How can a binder grip a mostly helical surface where tyrosines and valines lie among charged side chains? It has to cover the greasy groups without stranding the charges away from water or a partner. The target here is a Mor transcription activator domain-containing protein from Syntrophorhabdus, and the binder is a nanobody with three binding loops, CDR1 to CDR3. All structures and outcomes are computed, not measured.

Target: MVSNSEILSRLTGDFKVVAELVGVEAALEISRTFGGLTLSIPKLSFIHREERDEEIRNAYDRGEPVRKLTLRYGLTVRQIYTILKEETRGDSK

Starting nanobody: QVQLVESGGGLVRPGGSLRLSCAASGSDYTFSLMGWYRQAPGKQRELVARITDDGNTKYADSVKGRFTISRDNAKNAVYLQMNSLKPEDTAVYYCNAISMGGSFDEYWGQGTQVTVSS

Predicted structure:
């Protein structure tokens, strides 16, 4: 049986740094799911905007009034509806 | 002012089909976004499908491949073709339309009942 410590010593390059940051078990799960693929790691600012937009879409789709969404997120009515329309266009890519 | 009126709901057996229609009255302009939402008793409202003024569509995962949204901009109408209906599709279906012109306005219909039962 190969230990986690032995696995970590076999890793090289950028992925070893990832394994040291998140732990060997998490790194192995990444390898099982994405091994052989190239992944782009987004900046956190991008992730937070996408999270915000997804929260807005889910809240709207379950019936929350747009007026409450504008106040909660500090956005205009125009921005809220643009977020909804942009997602719809994204599905049609 | 603007009113959305749904039609085409009803009772159908599993595997059957229904076509929902929604027409807007009181407006001659084209809506930027139109769609269908549904709400089952005791559940939150959920998106079924929406369509942009230039024909791009989004579907809930649970209806992909079975439902088709379409619109007729000249008639200010949106349609939902529902095929291969299942009991879990039972809900009140609401038409929705959004204007993104000078004033951003949202409109909802009163709903039409769809019941899928043996």
């Amino acid at each position: 049986m190969v230990s986690n410590s032995e696995i970590l010593s076999r890793l090289t390059g950028d992925f070893k740094v990832v394994a040291e940051l998140v732990g060997v078990e998490a790194a192995l799960e990444i390898s099982r799911t994405f091994g052989g693929l190239t992944l782009s790691i987004p900046k956190l600012s991008f992730i937070h905007r996408e999270e915000r937009d997804e929260e807005i879409r889910n809240a709207y789709d379950r019936g929350e009034p747009v007026r409450k969404l504008t106040l909660r997120y500090g956005l205009t009515v125009r921005q809220i509806y643009t977020i909804l329309k942009e997602e719809t266009r994204g599905d049609s890519k | 002012q603007v009113q959305l009126v749904e039609s085409g709901g009803g009772l159908v057996r599993p595997g059957g089909s229904l076509r929902l229609s929604c027409a807007a009255s009181g407006s001659d302009y084209t809506f930027s976004l139109m769609g269908w939402y549904r709400q089952a008793p005791g559940k939150q409202r959920e998106l079924v499908a929406r369509i942009t003024d230039d024909g791009n569509t989004k579907y809930a995962d649970s209806v992909k491949g079975r439902f088709t949204i379409s619109r007729d901009n000249a008639k200010n109408a949106v349609y939902l073709q529902m095929n291969s209906l299942k009991p879990e599709d039972t809900a009140v279906y609401y038409c929705n339309a959004i204007s993104m012109g000078g004033s951003f306005d949202e409109y909802w219909g009163q709903g039409t009942q769809v019941t899928v039962s043996s």

Numbering runs sequentially along each chain, with no antibody scheme. Replacements are always in the binder.

## Mutant 1

Q: Binder Asn56 touches target Arg89 and Ser92, while Met100, Phe104 and Glu106 in CDR3 all meet target Tyr81. Is binding damaged by serine, valine, glutamate and aspartate in their respective places?

A: It isn't; predicted binding is stable, and the starting design stays. The pose shifts, Ser56 disengages, and Val100, Glu104 and Asp106 hydrogen-bond to target Arg78, Arg67 and Val66 through backbone groups. Gains may offset losses.

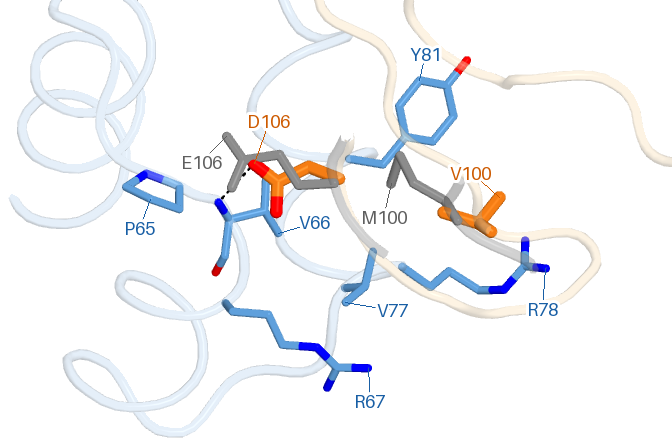
Val100 and Asp106 near target Val66 and Arg78, with the earlier binder overlaid on the new pose (old side chains gray, new orange, target blue). In every panel, a dashed line is a polar contact in that particular model; the discussion ignores those that don't recur across predictions.

## Mutant 2

Q: Binder Lys58 in CDR2 forms a salt bridge with target Glu87. How does complex formation respond to tyrosine in place of Lys58, alongside the same Ser56, Val100 and Glu104?

A: It is predicted to be disfavoured, and no reliable pose emerges. This mutant differs from the previous one at both 58 and 106, so the cause is unresolved.

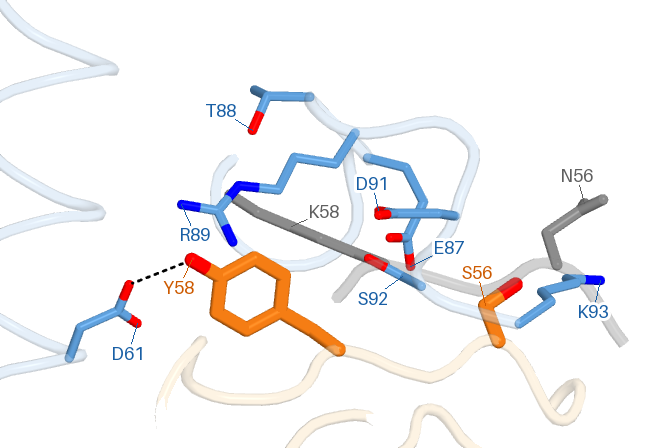
Tyr58 and Ser56 with target Glu87, Thr88 and Ser92.

## Mutant 3

Q: Binder Asn56 hydrogen-bonds to target Ser92, while Gly101 has no steady partner. With leucine in place of Asn56 and threonine in place of Gly101, does binding drop?

A: Yes, predicted binding drops. The mutant has no dependable pose, so contacts cannot say why.

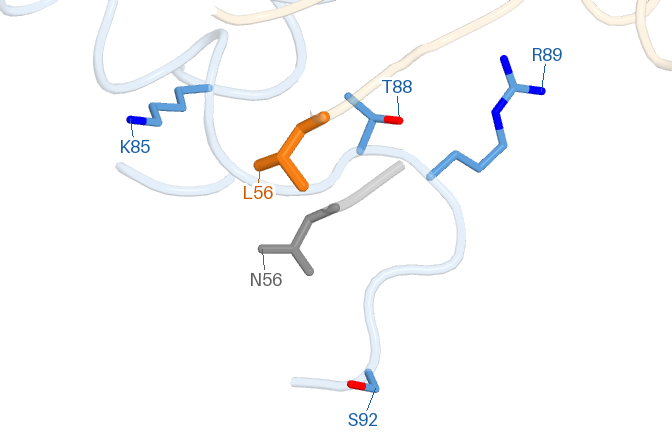
Leu56 with target Lys85, Arg89 and Ser92.

## Mutant 4

Q: Binder Asn96 grazes target Tyr60, and Glu106 hydrogen-bonds to target Tyr60 and Tyr81. Would a mutant with glycine, aspartate and glutamine in place of Asn56, Asn96 and Glu106 outcompete the best design so far?

A: Plausibly not; they are modelled as evenly matched, and nothing is kept. Gly56 lets go, perhaps offset by hydrogen bonds from Asp96 to target Tyr60 and from Gln106 to the target's Val66 backbone.

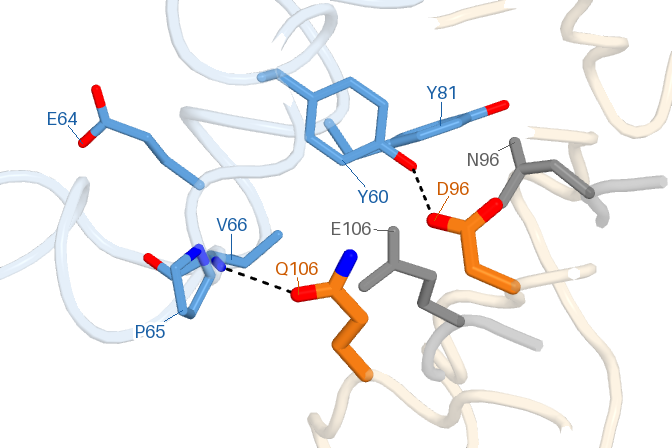
Gln106 and Asp96 with target Tyr60, Val66 and Tyr81.

## Mutant 5

Q: In CDR2, Asp53 pairs with target Lys85, and Tyr59 makes no lasting contact. With proline in place of Asp53 and methionine in place of Tyr59, does the nanobody bind less well?

A: Yes, less well by prediction, and its placement is uncertain. Proline cannot form the salt bridge and may also distort the loop, though its effect is not isolated.

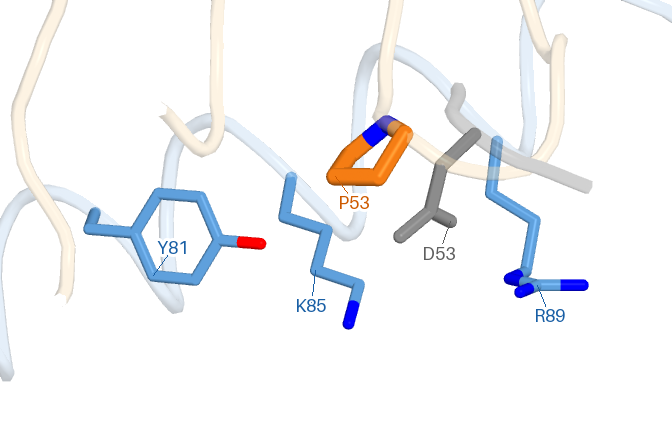
Pro53 with target Tyr81, Lys85 and Arg89.

## Mutant 6

Q: Binder Ser32 skims target Lys85, Asn56 meets target Arg89, and Ile98 and Phe104 lean on target Tyr81. Is binding damaged by glutamate in place of Ser32 and Phe104, with leucine in place of Asn56 and Ile98?

A: It isn't; predicted binding improves, making this the best design so far. In a shifted pose, Leu98 nestles against target Val66, Val77 and Tyr81. Glu32 meets that tyrosine too, Leu56 reaches target Lys85 and Glu87, and Glu104 has no steady partner. Better nonpolar packing is a plausible reason, but no single replacement can take the credit.

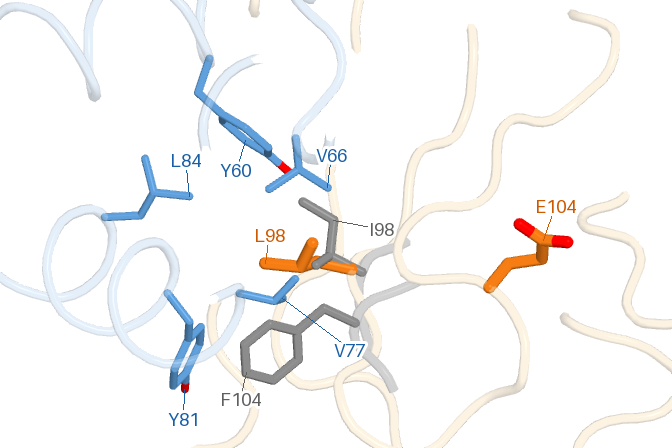
Leu98 and Glu104 with target Val66, Val77 and Tyr81, the earlier binder overlaid on the new pose.

## Mutant 7

Q: Binder Leu33 now lies against target Tyr60 and Tyr81, Leu56 against target Lys85, and Asp105 against target Val77. What do proline, phenylalanine and tyrosine in their respective places do to complex formation?

A: It is predicted to be strongly disfavoured, with no convincing pose. Losing the leucine that spans both tyrosines is one possible cause.

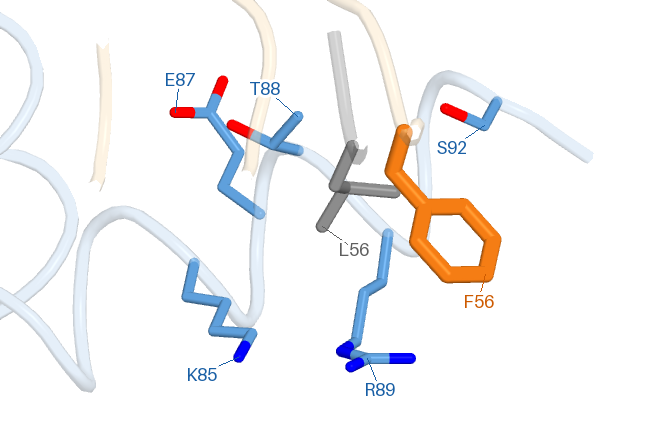
Phe56 with target Lys85, Glu87 and Thr88.

## Mutant 8

Q: Binder Arg50 and Asp54 pair with target Asp61 and Lys85, and Ser99 brushes target Val77. With phenylalanine, leucine, asparagine and glycine in place of Leu33, Arg50, Asp54 and Ser99, does binding drop?

A: Yes, computed binding drops steeply, leaving no trustworthy pose. Removing the charges behind two salt bridges probably hurts, and phenylalanine may crowd the target's tyrosines.

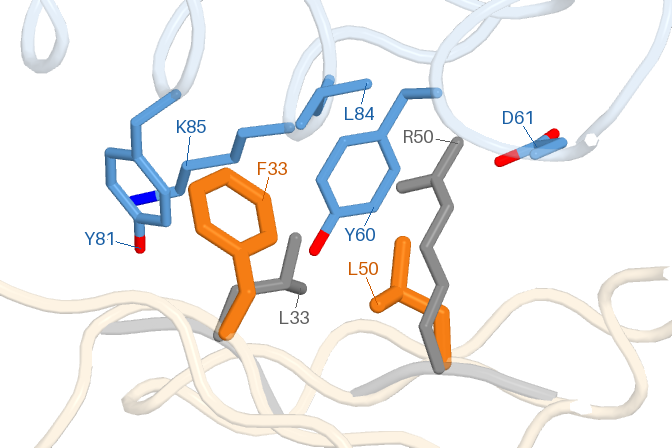
Leu50 and Phe33, laid onto the earlier pose, with target Tyr60, Asp61 and Tyr81.

## Mutant 9

Q: Binder Met100 covers target Val77, Arg78 and Tyr81, while Gly101 sits free. Would a mutant with valine in place of Met100 and threonine in place of Gly101 outcompete the best design so far?

A: Yes, it is expected to, and both replacements carry forward. Val100 keeps target Arg78 and Tyr81, and Thr101 just reaches the arginine. The contacts do not explain the gain; these beta-branched residues might stiffen CDR3.

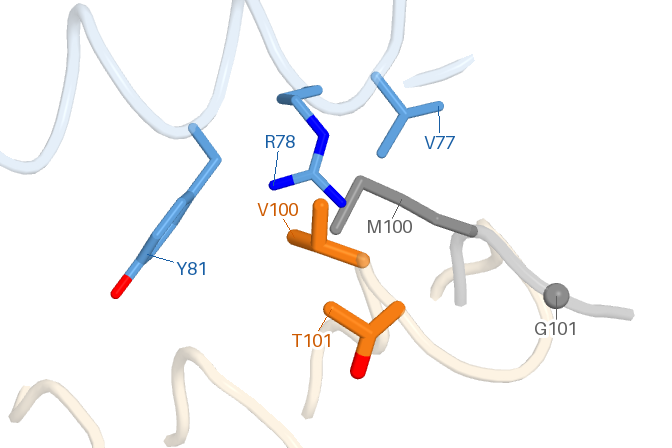
Val100 and Thr101 with target Val77, Arg78 and Tyr81.

## Mutant 10

Q: Binder Tyr59 grazes target Asp91, and Asp105 now pairs with target Arg67. With phenylalanine in place of Tyr59 and glycine in place of Asp105, does the nanobody bind less well?

A: Yes, modelled binding is weaker. Phe59 keeps the faint contact, but Gly105 forfeits the salt bridge, which seems the likelier cost.

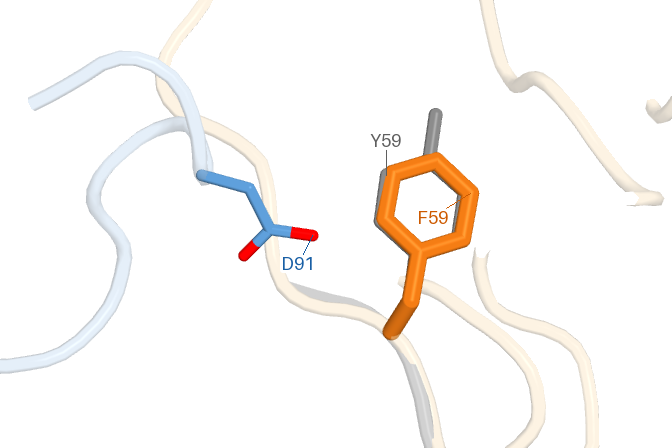
Phe59 with target Asp91.

## Mutant 11

Q: Glu32 in CDR1 rests on target Tyr81, and Ser99 in CDR3 skims target Val77. Does tryptophan in place of each damage binding?

A: It does; predicted binding suffers greatly. Trp32 engages target Arg78 and Tyr81, but Trp99 finds no partner and binder Val100 leaves the tyrosine. The large rings may disturb the existing packing.

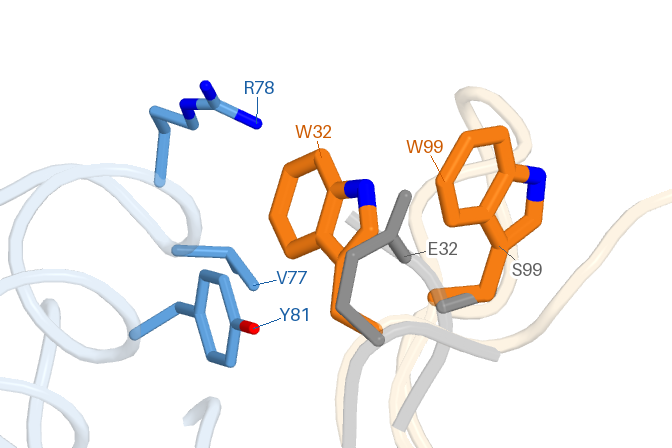
Trp32 and Trp99 with target Val77, Arg78 and Tyr81.

## Mutant 12

Q: Binder Leu56 touches target Lys85 and Thr88, and Lys58 bridges target Asp61 and Glu87; Gly55 and Thr101 make only glancing contacts. How does complex formation fare with proline, serine, arginine and aspartate in place of Gly55, Leu56, Lys58 and Thr101?

A: It is predicted to be about unaffected, so none is adopted. Pro55 sits free, Ser56 loses packing and Arg58 bridges only target Asp61. A new salt bridge from Asp101 to target Arg78 may compensate.

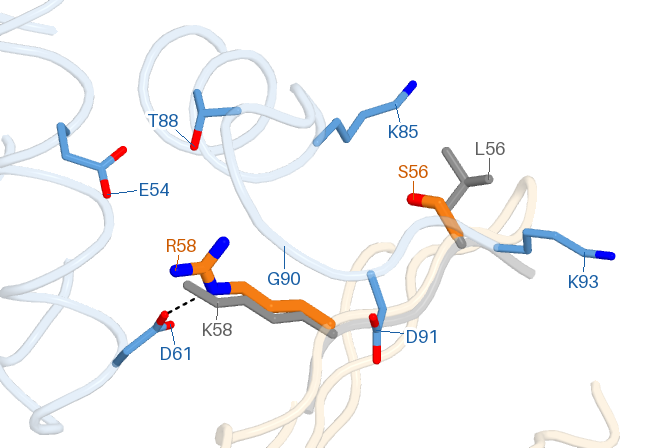
Arg58 and Ser56 with target Asp61, Lys85 and Thr88.

## Mutant 13

Q: Binder Asp54 pairs with target Lys85, while Gly55 and Thr101 brush target Ser92 and Arg78. With histidine, glutamate and isoleucine in their respective places, does binding drop?

A: Yes, it is predicted to drop. His54 and Glu55 hold no steady contact, and Ile101 stays marginal. The lost salt bridge is a likely cause, and an acid one position along does not restore it.

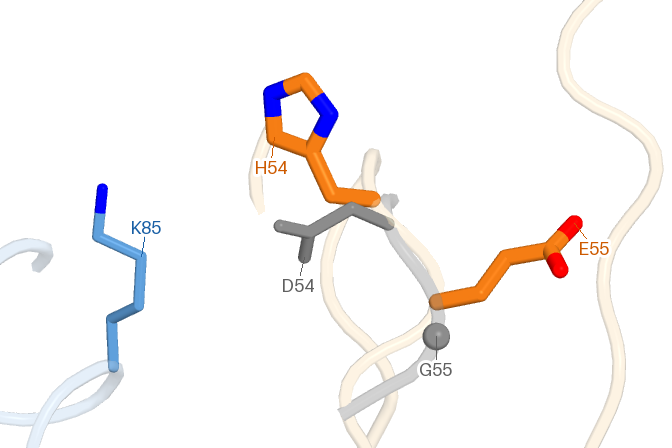
His54 and Glu55 with target Lys85.

## Mutant 14

Q: Binder Asp53 grazes target Tyr81, Thr57 skims target Asp91 and Ser92, and Glu106 hydrogen-bonds to the target's Val66 backbone. Would a mutant with asparagine, alanine and aspartate in their respective places outcompete the best design so far?

A: Yes, the prediction is that it would, and all three are kept. Asn53 and Ala57 remain peripheral, while Asp106 keeps the hydrogen bond and adds contact with target Pro65. The shorter acid may fit more snugly, though its share is not isolated.

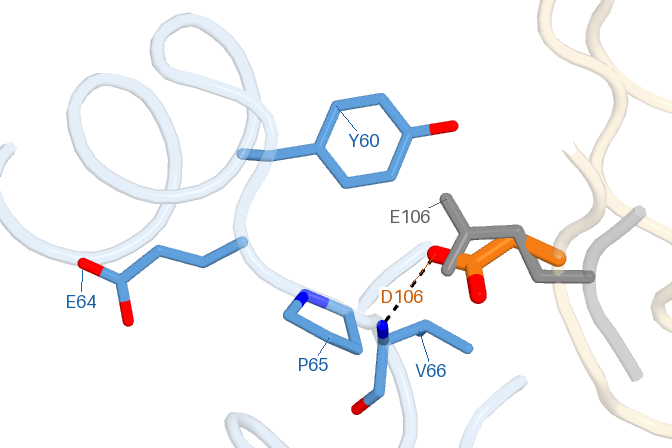
Asp106 with target Tyr60, Pro65 and Val66.

## Mutant 15

Q: Binder Ala57 lightly touches target Thr88, Asp91 and Ser92, and Leu98 presses on target Val66 and Tyr81. With serine in place of Ala57 and valine in place of Leu98, does the nanobody bind less well?

A: Yes, far less well by prediction. Ser57 keeps the same faint contacts, but Val98 loses both partners and binder Arg50 releases target Leu84. Valine is probably too short for this patch.

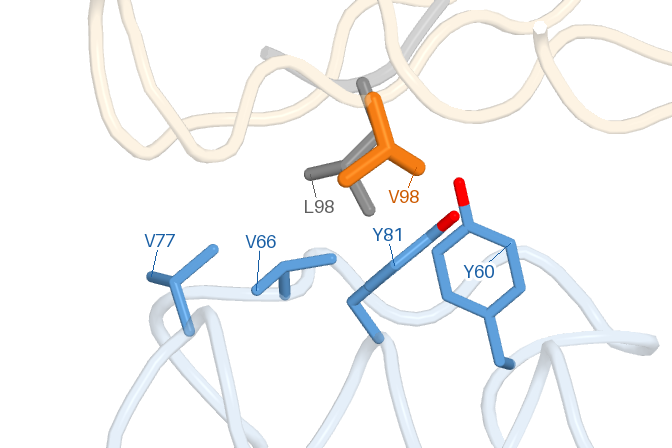
Val98 with target Tyr60, Val66 and Tyr81.

## Mutant 16

Q: Binder Leu33 spans target Tyr60 and Tyr81, Arg50 bridges target Asp61 and Glu87, and Thr101 grazes target Arg78. Is binding damaged by methionine, threonine and aspartate in their respective places?

A: It is; computed binding suffers badly, with no credible pose. Asp101 is tolerated in mutant 12, so suspicion falls on positions 33 and 50, both also changed in mutant 8.

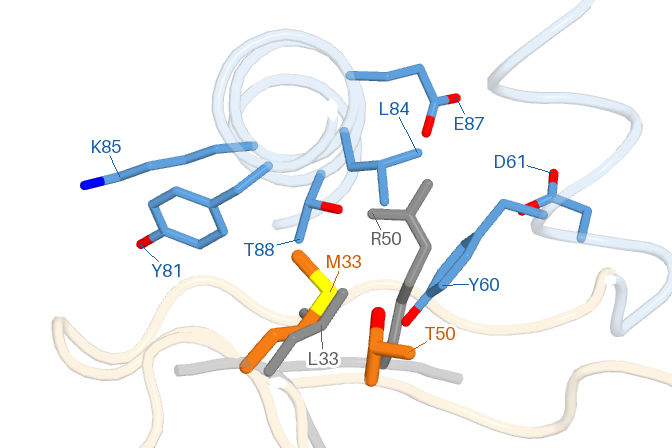
Met33 and Thr50 with target Tyr60, Asp61, Tyr81 and Glu87.

## Mutant 17

Q: Binder Gly55 and Ala57 skim target Ser92, while Leu98 and Asp106 both meet target Val66. What happens to complex formation with tyrosine in place of Gly55 and Leu98, glycine in place of Ala57 and glutamine in place of Asp106?

A: It is predicted to be strongly disfavoured. Tyr98 reaches widely, including target Tyr60, Ile80 and Leu84, yet binder Val100 and Glu104 leave target Val77, and Gln106 loses target Pro65. Tyr55 and Gly57 touch little. The ring at 98 may wedge its neighbours away.

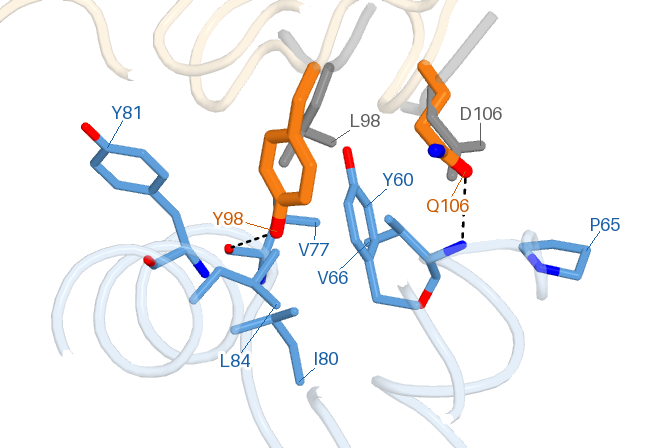
Tyr98 and Gln106 with target Tyr60, Val66, Val77 and Tyr81.

## Mutant 18

Q: Binder Leu56 lies along target Lys85, Thr88 and Arg89, and Lys58 bridges target Asp61 and Glu87. With serine in place of Leu56 and tyrosine in place of Lys58, does binding drop?

A: No, predicted binding holds steady, and neither is kept. Ser56 disengages, and Tyr58 rests on target Glu87 without the salt bridges. A hydrogen bond from binder Tyr37 to target Asp61 may help compensate.

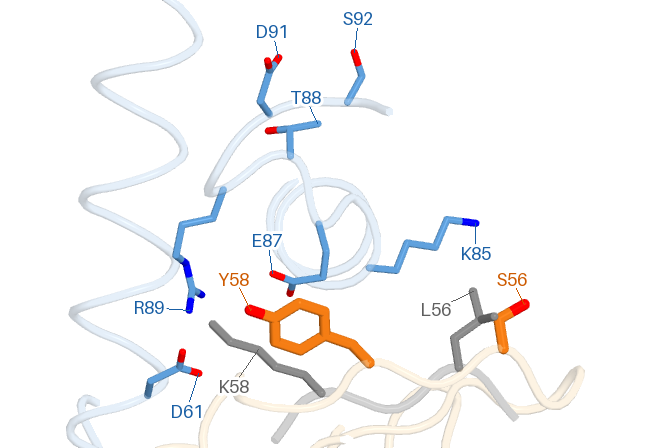
Tyr58 and Ser56 with target Asp61, Lys85 and Glu87.

## What the target wants

Mutant 14 is the best overall, combining its replacements with those of mutants 6 and 9. It is predicted to bind far better than the start, with moderate confidence in the modelled interface.

Final nanobody: QVQLVESGGGLVRPGGSLRLSCAASGSDYTFELMGWYRQAPGKQRELVARITNDGLAKYADSVKGRFTISRDNAKNAVYLQMNSLKPEDTAVYYCNALSVTGSEDDYWGQGTQVTVSS

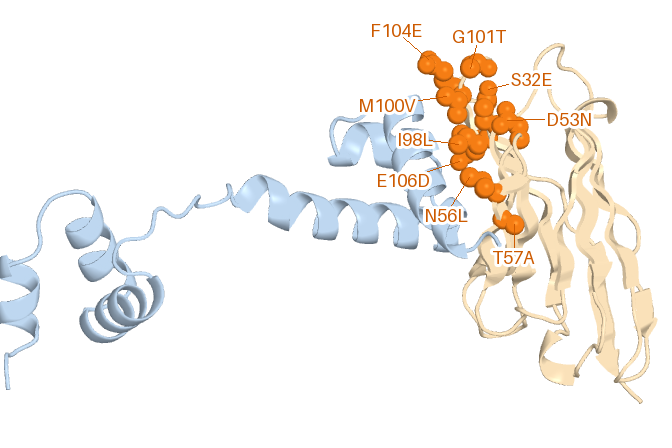
The final complex, with the target pale blue, the binder pale orange and side chains that differ from the start as orange spheres.

The predictions favour a centre of moderately sized aliphatic side chains: binder Leu33, Leu98 and Val100 over target Tyr60, Val66, Val77 and Tyr81. Fit appears to matter more than added contacts, since mutants with either valine or tyrosine at 98 fare much worse.

Around that centre they favour complementary charges: binder Arg50 against target Asp61 and Glu87, Asp54 against target Lys85, and Asp105 against target Arg67. Binder Asp106 adds a hydrogen bond to the target's Val66 backbone. Binder positions 56 and 58 look more forgiving, but context matters: Leu56 and Thr101 together weaken predicted binding in the starting design, yet both belong to the final one.

Because replacements come in groups, each warning is an inference. The predictions favour leaving Leu33 and Arg50 alone, keeping the acids at 54 and 105, and avoiding proline at 33 or 53 and paired tryptophans at 32 and 99.